Changing an antibody Fv against an Empedobacter ACT domain

A tyrosine on a helix sits in the middle of this site, with an arginine beside it and a loop and a strand just beyond. The target is the acetolactate synthase small subunit-like ACT domain-containing protein from Empedobacter, possibly just one domain of it.

Target sequence: METIHLTVENQVGALERIITVFTRNRININHLEVVQQQNNLANVEITYHPTHLTKDKLVLQFYRIIEIKHINSNKL

Starting Fv: VH: QVQLVQSGAEVKKPGSSVKVSCKASGYTYDINLDHWVRQAPGQGLEWIGVIWLSDGSTAYNQKFKGRATITADKSTSTAYMELSSLRSEDTAVYYCARFSLSEYYFPYPVYVWGQGTLVTVSS VL: QIQLTQSPSSLSASVGDRVTITCSASSSVDSVYWYQQKPGKAPKAWIYKTSNLASGVPSRFSGSGSGTDYTLTISSLQPEDFATYYCQQDEDDIATFGGGTKVEIK

All structures here are computed, and every verdict on binding is a prediction drawn from the modelled interface. Binder residues carry VH or VL, and all others are the target's. Numbering is sequential along each chain.

1. Q: What comes of VH D30T/S102Q/Y104G/F106D? In CDR-H3, VH Tyr104 hydrogen-bonds to Asn74, and VH Phe106 rests against Tyr63, His70 and Ile71. A: The prediction stays about level. VH Asp106 makes no lasting contact, while VH Gly104 forms a backbone-to-backbone hydrogen bond with Ile71, which may offset the lost packing.

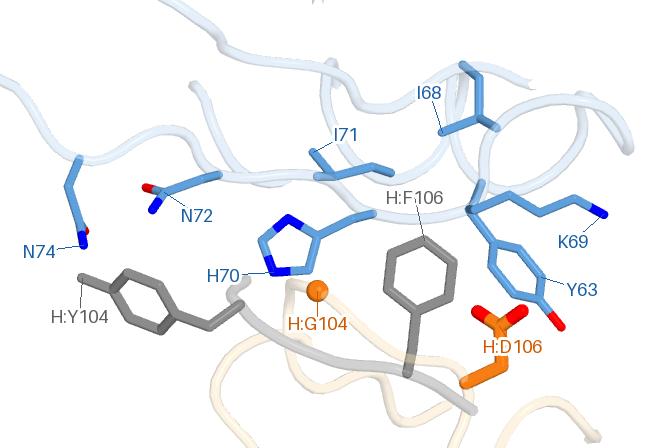
VH Y104G/F106D near Tyr63, His70, Ile71 and Asn74, with old side chains gray, new ones orange and target residues blue. Throughout, dashed lines are the polar contacts of just the one model drawn; only those that persist from model to model count as bonds in the text.

2. Q: How does VH D30K with VL K49W fare? VH Asp30 grazes Asp56. VL Lys49, in CDR-L2, hydrogen-bonds to the backbone of Tyr63, Ile65 and Ile68. A: It comes out behind in the prediction, with no reliable bound structure. Lysine's amino group can serve several backbone carbonyls at once, which tryptophan probably cannot imitate.

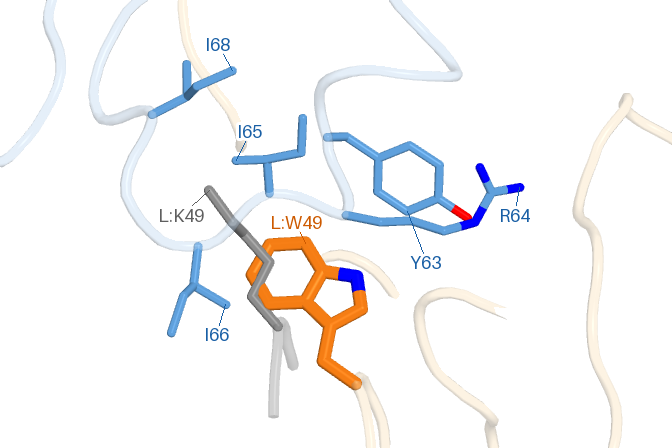
VL K49W beside Tyr63, Ile65, Ile66 and Ile68.

3. Q: What about VH Y29F/Y104G/Y108S? Of these tyrosines, only VH Tyr104 steadily touches the target, at Asn74. A: The predicted result is much the same. None of the new residues holds a contact, so the Asn74 interaction looks dispensable.

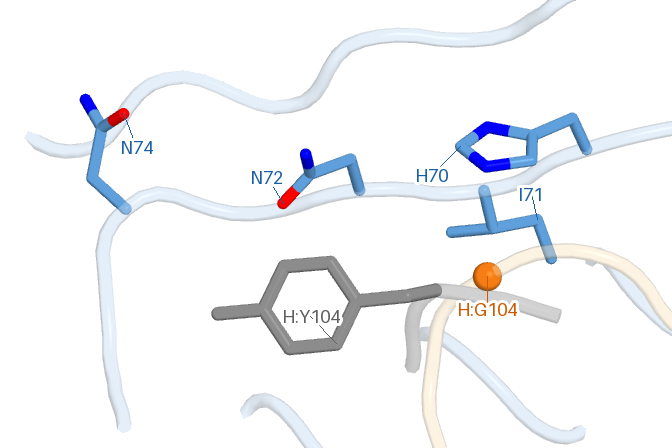
VH Y104G alongside His70, Ile71, Asn72 and Asn74.

4. Q: What follows from VH S57R with VL D30Q/E91K? VH Ser57 hydrogen-bonds to Lys57, while VL Asp30 and VL Glu91 form salt bridges with Arg24. A: A predicted loss, and the model cannot place the Fv with confidence. Removing acids and adding positive charge opposite basic target residues is a plausible cause.

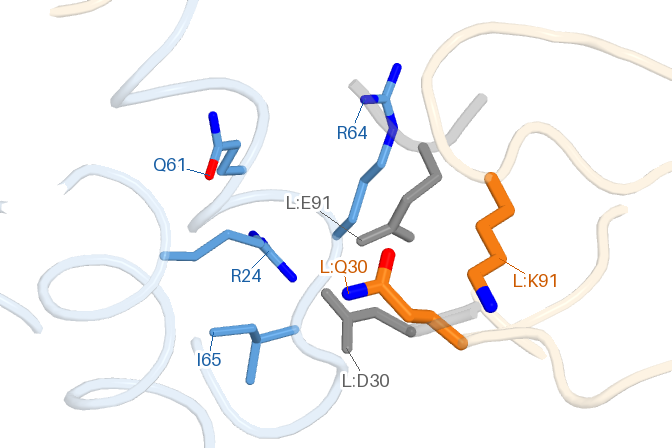
VL D30Q/E91K near Arg24, Arg64 and Ile65.

5. Q: What do VH I31N/V110W and VL D30Y/D93E do? VH Ile31 lies against Asp56, Val59 and Leu60, and VH Val110 brushes Tyr63. VL Asp30 pairs with Arg24, and VL Asp93 with Arg64. A: The variant falls behind in the prediction and has no dependable pose. Lost helix packing, a lost charge pair or crowding by the new rings could each contribute.

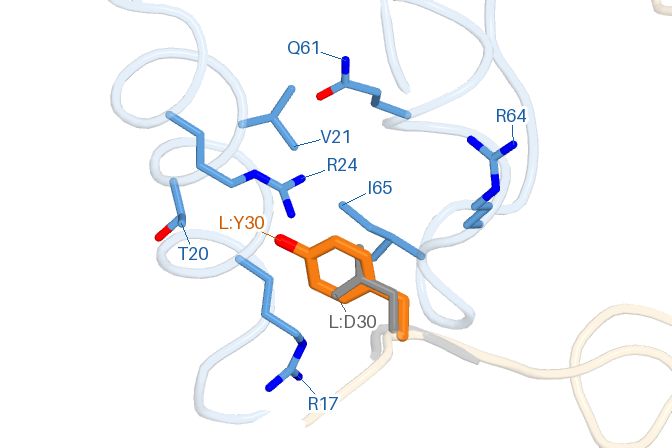
VL D30Y among Val21, Arg24, Arg64 and Ile65.

6. Q: What happens with VH S57N and VL E91R, where the old residues bond to Lys57 and Arg24 respectively? A: The prediction hardly moves. VH Asn57 only skims Lys57. VL Arg91 lies against Arg24 despite their like charges, and VL Asp92 picks up a salt bridge to Arg24, apparently covering for the missing acid.

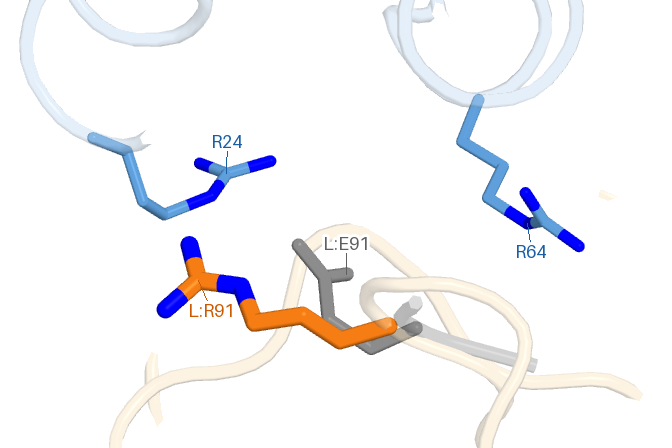
VL E91R with Arg24 and Arg64.

7. Q: How does VH Y105S/V110M with VL D90A compare? The old VH residues lightly touch His70 and Tyr63 respectively. VL Asp90, in CDR-L3, holds Arg64 by a salt bridge and a backbone hydrogen bond. A: It is roughly a predicted tie. The new residues make no stable contact, and the bridge from VL Asp30 to Arg24 also goes. The contacts do not explain this tolerance.

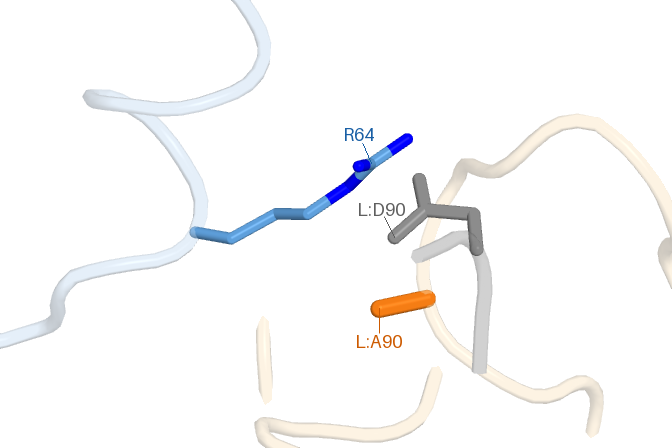
VL D90A next to Arg64.

8. Q: What is the effect of VH S54D/F99L/Y104N/V110E? VH Phe99 covers Leu60 and Tyr63, and VH Tyr104 meets Asn74. VH Ser54 grazes Asp56, as VH Val110 does Tyr63. A: There is no clear predicted change. VH Leu99 keeps only Leu60, VH Asn104 skims the strand, and VH Asp54 sits near the like-charged Asp56. Why this costs so little is unclear.

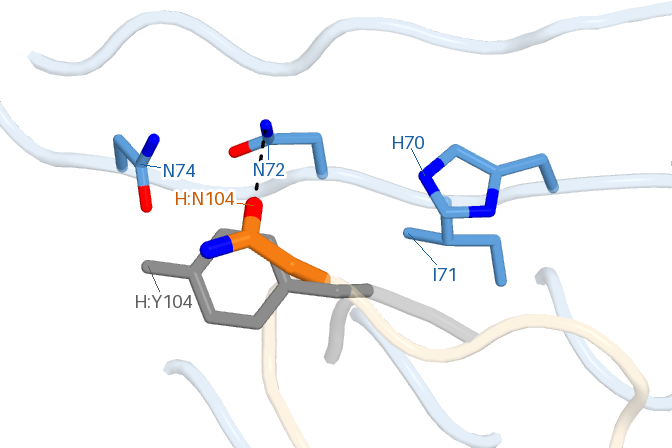
VH Y104N beside His70, Ile71, Asn72 and Asn74.

9. Q: Where do VH I31F/E103S and VL T50Y/E91Q lead? VH Ile31 rests on the helix, VH Glu103 is near Asp56, VL Thr50 brushes Ile66, and VL Glu91 pairs with Arg24. A: The prediction is about even. VH Phe31 and VH Ser103 sit free, and VH Phe106 loses its packing. New contacts, including VL Tyr50 on Ile66 and VL Tyr33 on Tyr63, may compensate.

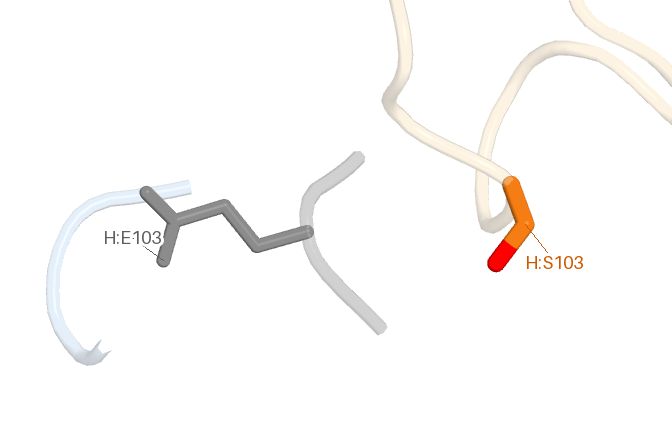
VH E103S, with the old binder laid onto the new pose and no target residue near enough to draw.

10. Q: What results from VH D30T with VL E91D? VH Asp30 just reaches Asp56, and VL Glu91 bridges to Arg24. A: Neither a predicted gain nor a loss. The shorter VL Asp91 trades its bridge for a backbone hydrogen bond to Arg64, again suggesting that this bridge is optional.

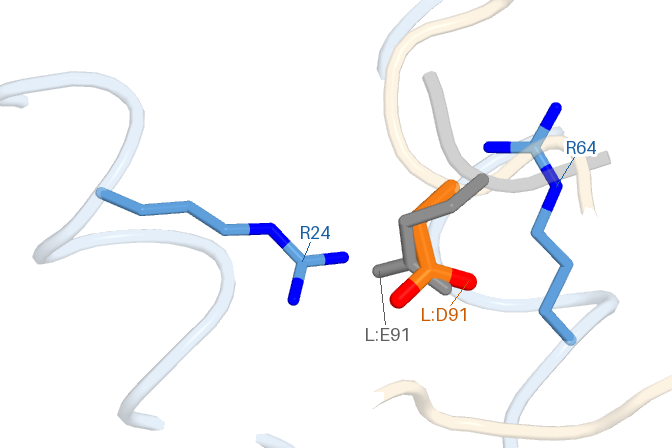
VL E91D near Arg24 and Arg64.

11. Q: How do VH I31R/F106L/V110L and VL K49I fare? VH Ile31 meets the helix, VH Phe106 spans Tyr63 and the strand, VH Val110 grazes Tyr63, and VL Lys49 bonds to the target's backbone. A: They bring a predicted loss, without a trustworthy pose. Isoleucine's side chain cannot donate hydrogen bonds, a likely factor, though the VH changes may matter too.

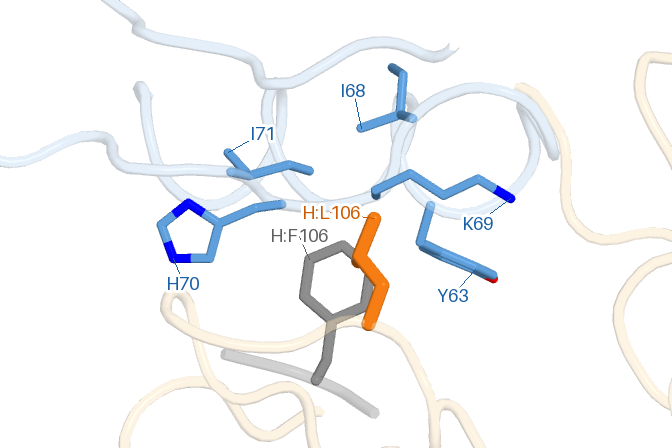
VH F106L with Tyr63, His70 and Ile71.

12. Q: What about VH L101I with VL K49S? Both old residues press against Tyr63, and the lysine also makes its backbone bonds. A: This pair comes out behind in the prediction, and its placement is uncertain. Serine is polar but uncharged, and probably too short to reach the same carbonyls. The branching of VH Ile101 could also play a part.

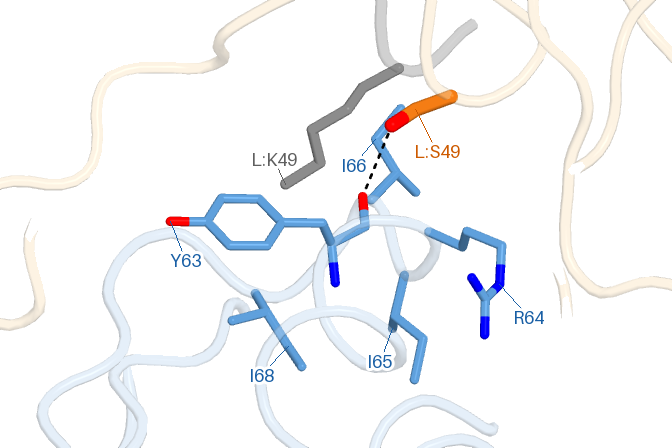
VL K49S facing Tyr63, Ile65, Ile66 and Ile68.

13. Q: What does VH N32Y/S102R/Y104G/P109H do? Among the old residues, only VH Tyr104 has a steady partner, Asn74. A: The prediction holds about steady. VH His109 settles against Tyr63, while VH Ile31 and VH Leu33 leave Leu60 and VH Phe106 leaves Ile71. These shifts may cancel out.

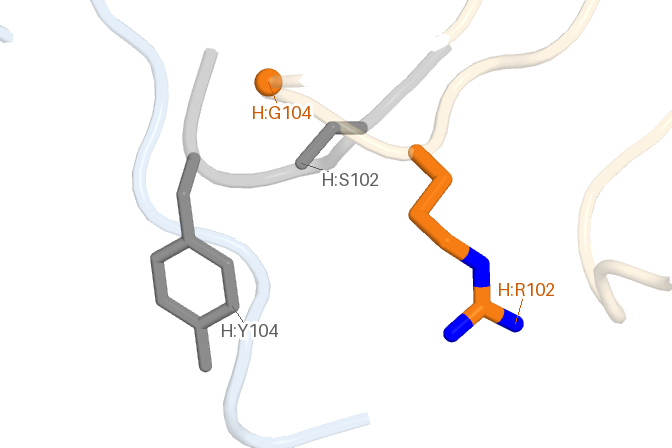
VH S102R/Y104G, with the old binder overlaid on the new pose and no target residue within drawing range.

14. Q: What comes of VH Y104G/P107Y with VL N52E? VH Tyr104 bonds to Asn74, while VH Pro107 and VL Asn52 have no regular partner. A: A predicted gain, so this replaces the starting Fv as the best design so far. VH Gly104 bonds backbone to backbone with Ile71, VH Tyr107 takes over Tyr63 and Ile71 from VH Phe106, and VL Glu52 grazes Tyr63. Earlier sets containing the glycine come out level, so the new ring may be what helps, but no change is isolated.

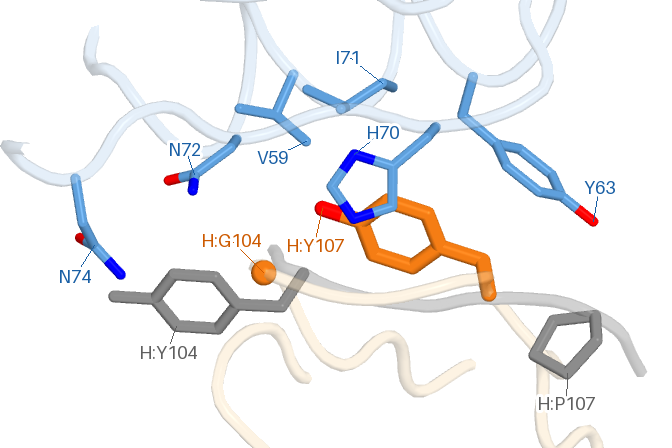
VH Y104G/P107Y near Tyr63, His70, Ile71 and Asn74.

15. Q: How does VH E103V with VL S51N compare? VH Glu103 hydrogen-bonds to Ser73 but lies near the like-charged Asp56, and VL Ser51 brushes Ile66. A: It comes out ahead in the prediction, and both changes carry forward. VH Val103 nestles against Ile71, VL Asn51 skims Ile66 and Lys69, and VH Asp30 reaches Leu76. Exchanging repulsion for nonpolar packing plausibly helps; serine, in round 9, removes the charge without adding a contact.

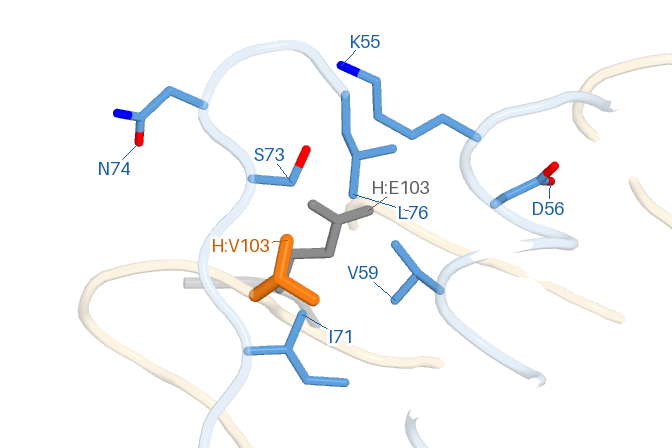
VH E103V among Asp56, Val59, Ile71 and Ser73.

16. Q: What follows from VH Y107H with VL K49F/N51L/D93Y? VH Tyr107 covers Tyr63, Lys69, His70 and Ile71. VL Lys49 bonds to the target's backbone, VL Asn51 skims Ile66 and Lys69, and VL Asp93 pairs with Arg64. A: The predicted loss is large, and no convincing complex emerges. Giving up the lysine's bonds, a salt bridge and a broad ring together is probably too much.

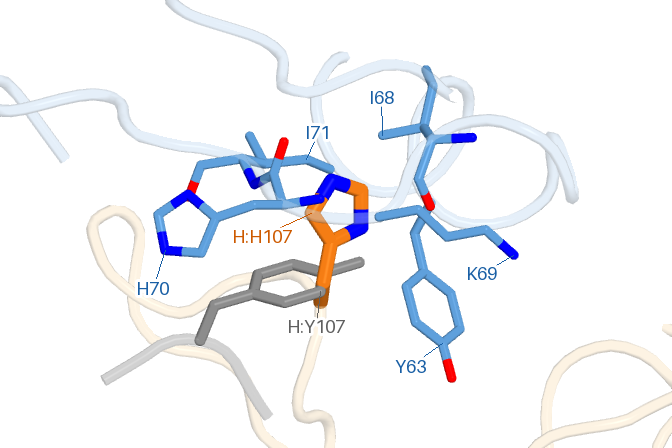
VH Y107H near Tyr63, Lys69, His70 and Ile71, with the variant laid onto the earlier design's pose.

17. Q: What happens with VH V103Y and VL Y33K/D90E? VH Val103 touches Ile71, VL Tyr33 touches Tyr63, and VL Asp90 holds Arg64. A: The variant comes out far behind in the prediction. VH Tyr103 bonds to Asp56 and leans on Val59, VL Lys33 has no steady partner, and VL Glu90 keeps the bonds to Arg64. VH Tyr107 loses His70, so the bulkier VH Tyr103 may disturb the fit along the strand, though the contacts hardly explain so large a drop.

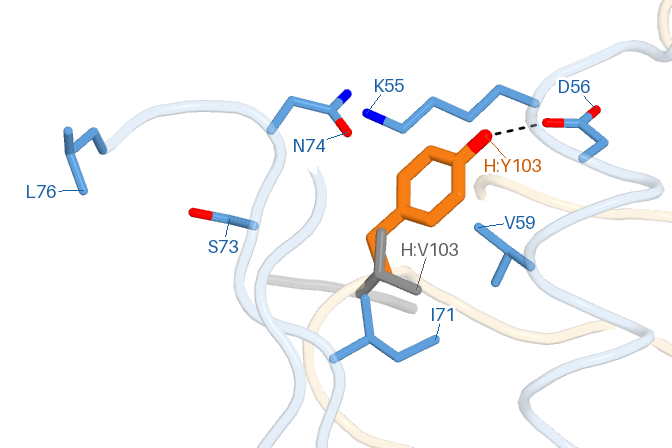
VH V103Y among Asp56, Val59, Ile71 and Ser73.

18. Q: What is the effect of VH N32S/Y108S/P109H with VL Y33V? VH Pro109 and VL Tyr33 now rest on Tyr63, and the other old residues lack stable contacts. A: The set gives a predicted gain and is kept. VH His109 both hydrogen-bonds to Tyr63 and lies against it, while VL Val33 and VH Tyr107 no longer pack there. VL Ser31 gains Ile66 and the Arg64 backbone, and VL Asp93 replaces VH Asp55 in bridging to Lys57. The histidine's bond, absent in round 13, may contribute, but the changes share the credit.

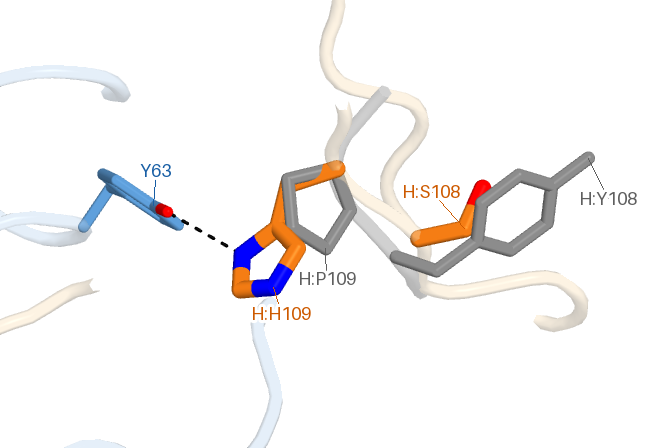
VH Y108S/P109H with Tyr63.

The best design overall combines rounds 14, 15 and 18, carrying VH N32S/E103V/Y104G/P107Y/Y108S/P109H and VL Y33V/S51N/N52E. It comes out far ahead of the start in the prediction, with a confidently modelled interface.

Final Fv: VH: QVQLVQSGAEVKKPGSSVKVSCKASGYTYDISLDHWVRQAPGQGLEWIGVIWLSDGSTAYNQKFKGRATITADKSTSTAYMELSSLRSEDTAVYYCARFSLSVGYFYSHVYVWGQGTLVTVSS VL: QIQLTQSPSSLSASVGDRVTITCSASSSVDSVVWYQQKPGKAPKAWIYKTNELASGVPSRFSGSGSGTDYTLTISSLQPEDFATYYCQQDEDDIATFGGGTKVEIK

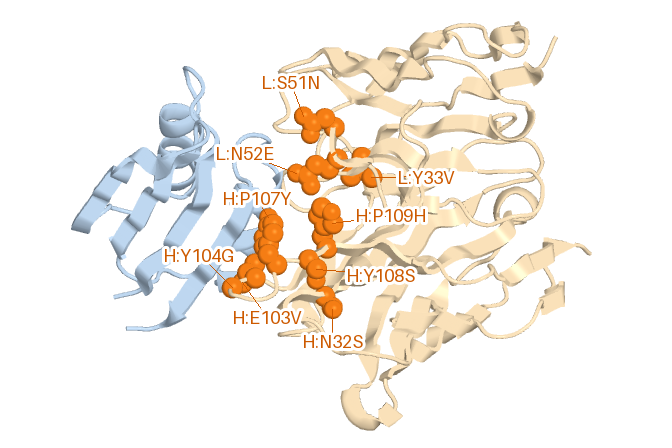
The whole final complex, with the target pale blue, the binder pale orange and side chains that differ from the start as orange spheres.

The predictions favor a lysine at VL 49, bonding to the backbone of Tyr63, Ile65 and Ile68. Every variant that replaces it falls behind, although each carries other changes too. Around Tyr63 they favor nonpolar packing from VH Phe99 and VH Leu101, plus a hydrogen-bonding ring at VH 109. VH Ile31 and VH Trp52 cover the helix around Asp56.

Along the strand at Ile71, the favored combination is a compact nonpolar residue at VH 103, a glycine whose backbone bonds to the strand at VH 104, and a tyrosine at VH 107. Acids at VL 30, VL 90 and VL 93 meet Arg24, Arg64 and Lys57 respectively, though the one at VL 90 appears dispensable and VL 91 accepts several side chains.

The predictions argue against replacing VL Lys49 or stripping several acids from the face opposite the arginines. More tentatively, they discourage replacing VL Asp30 or VL Asp93, or combining a bulky ring at VH 103 with a lysine at VL 33.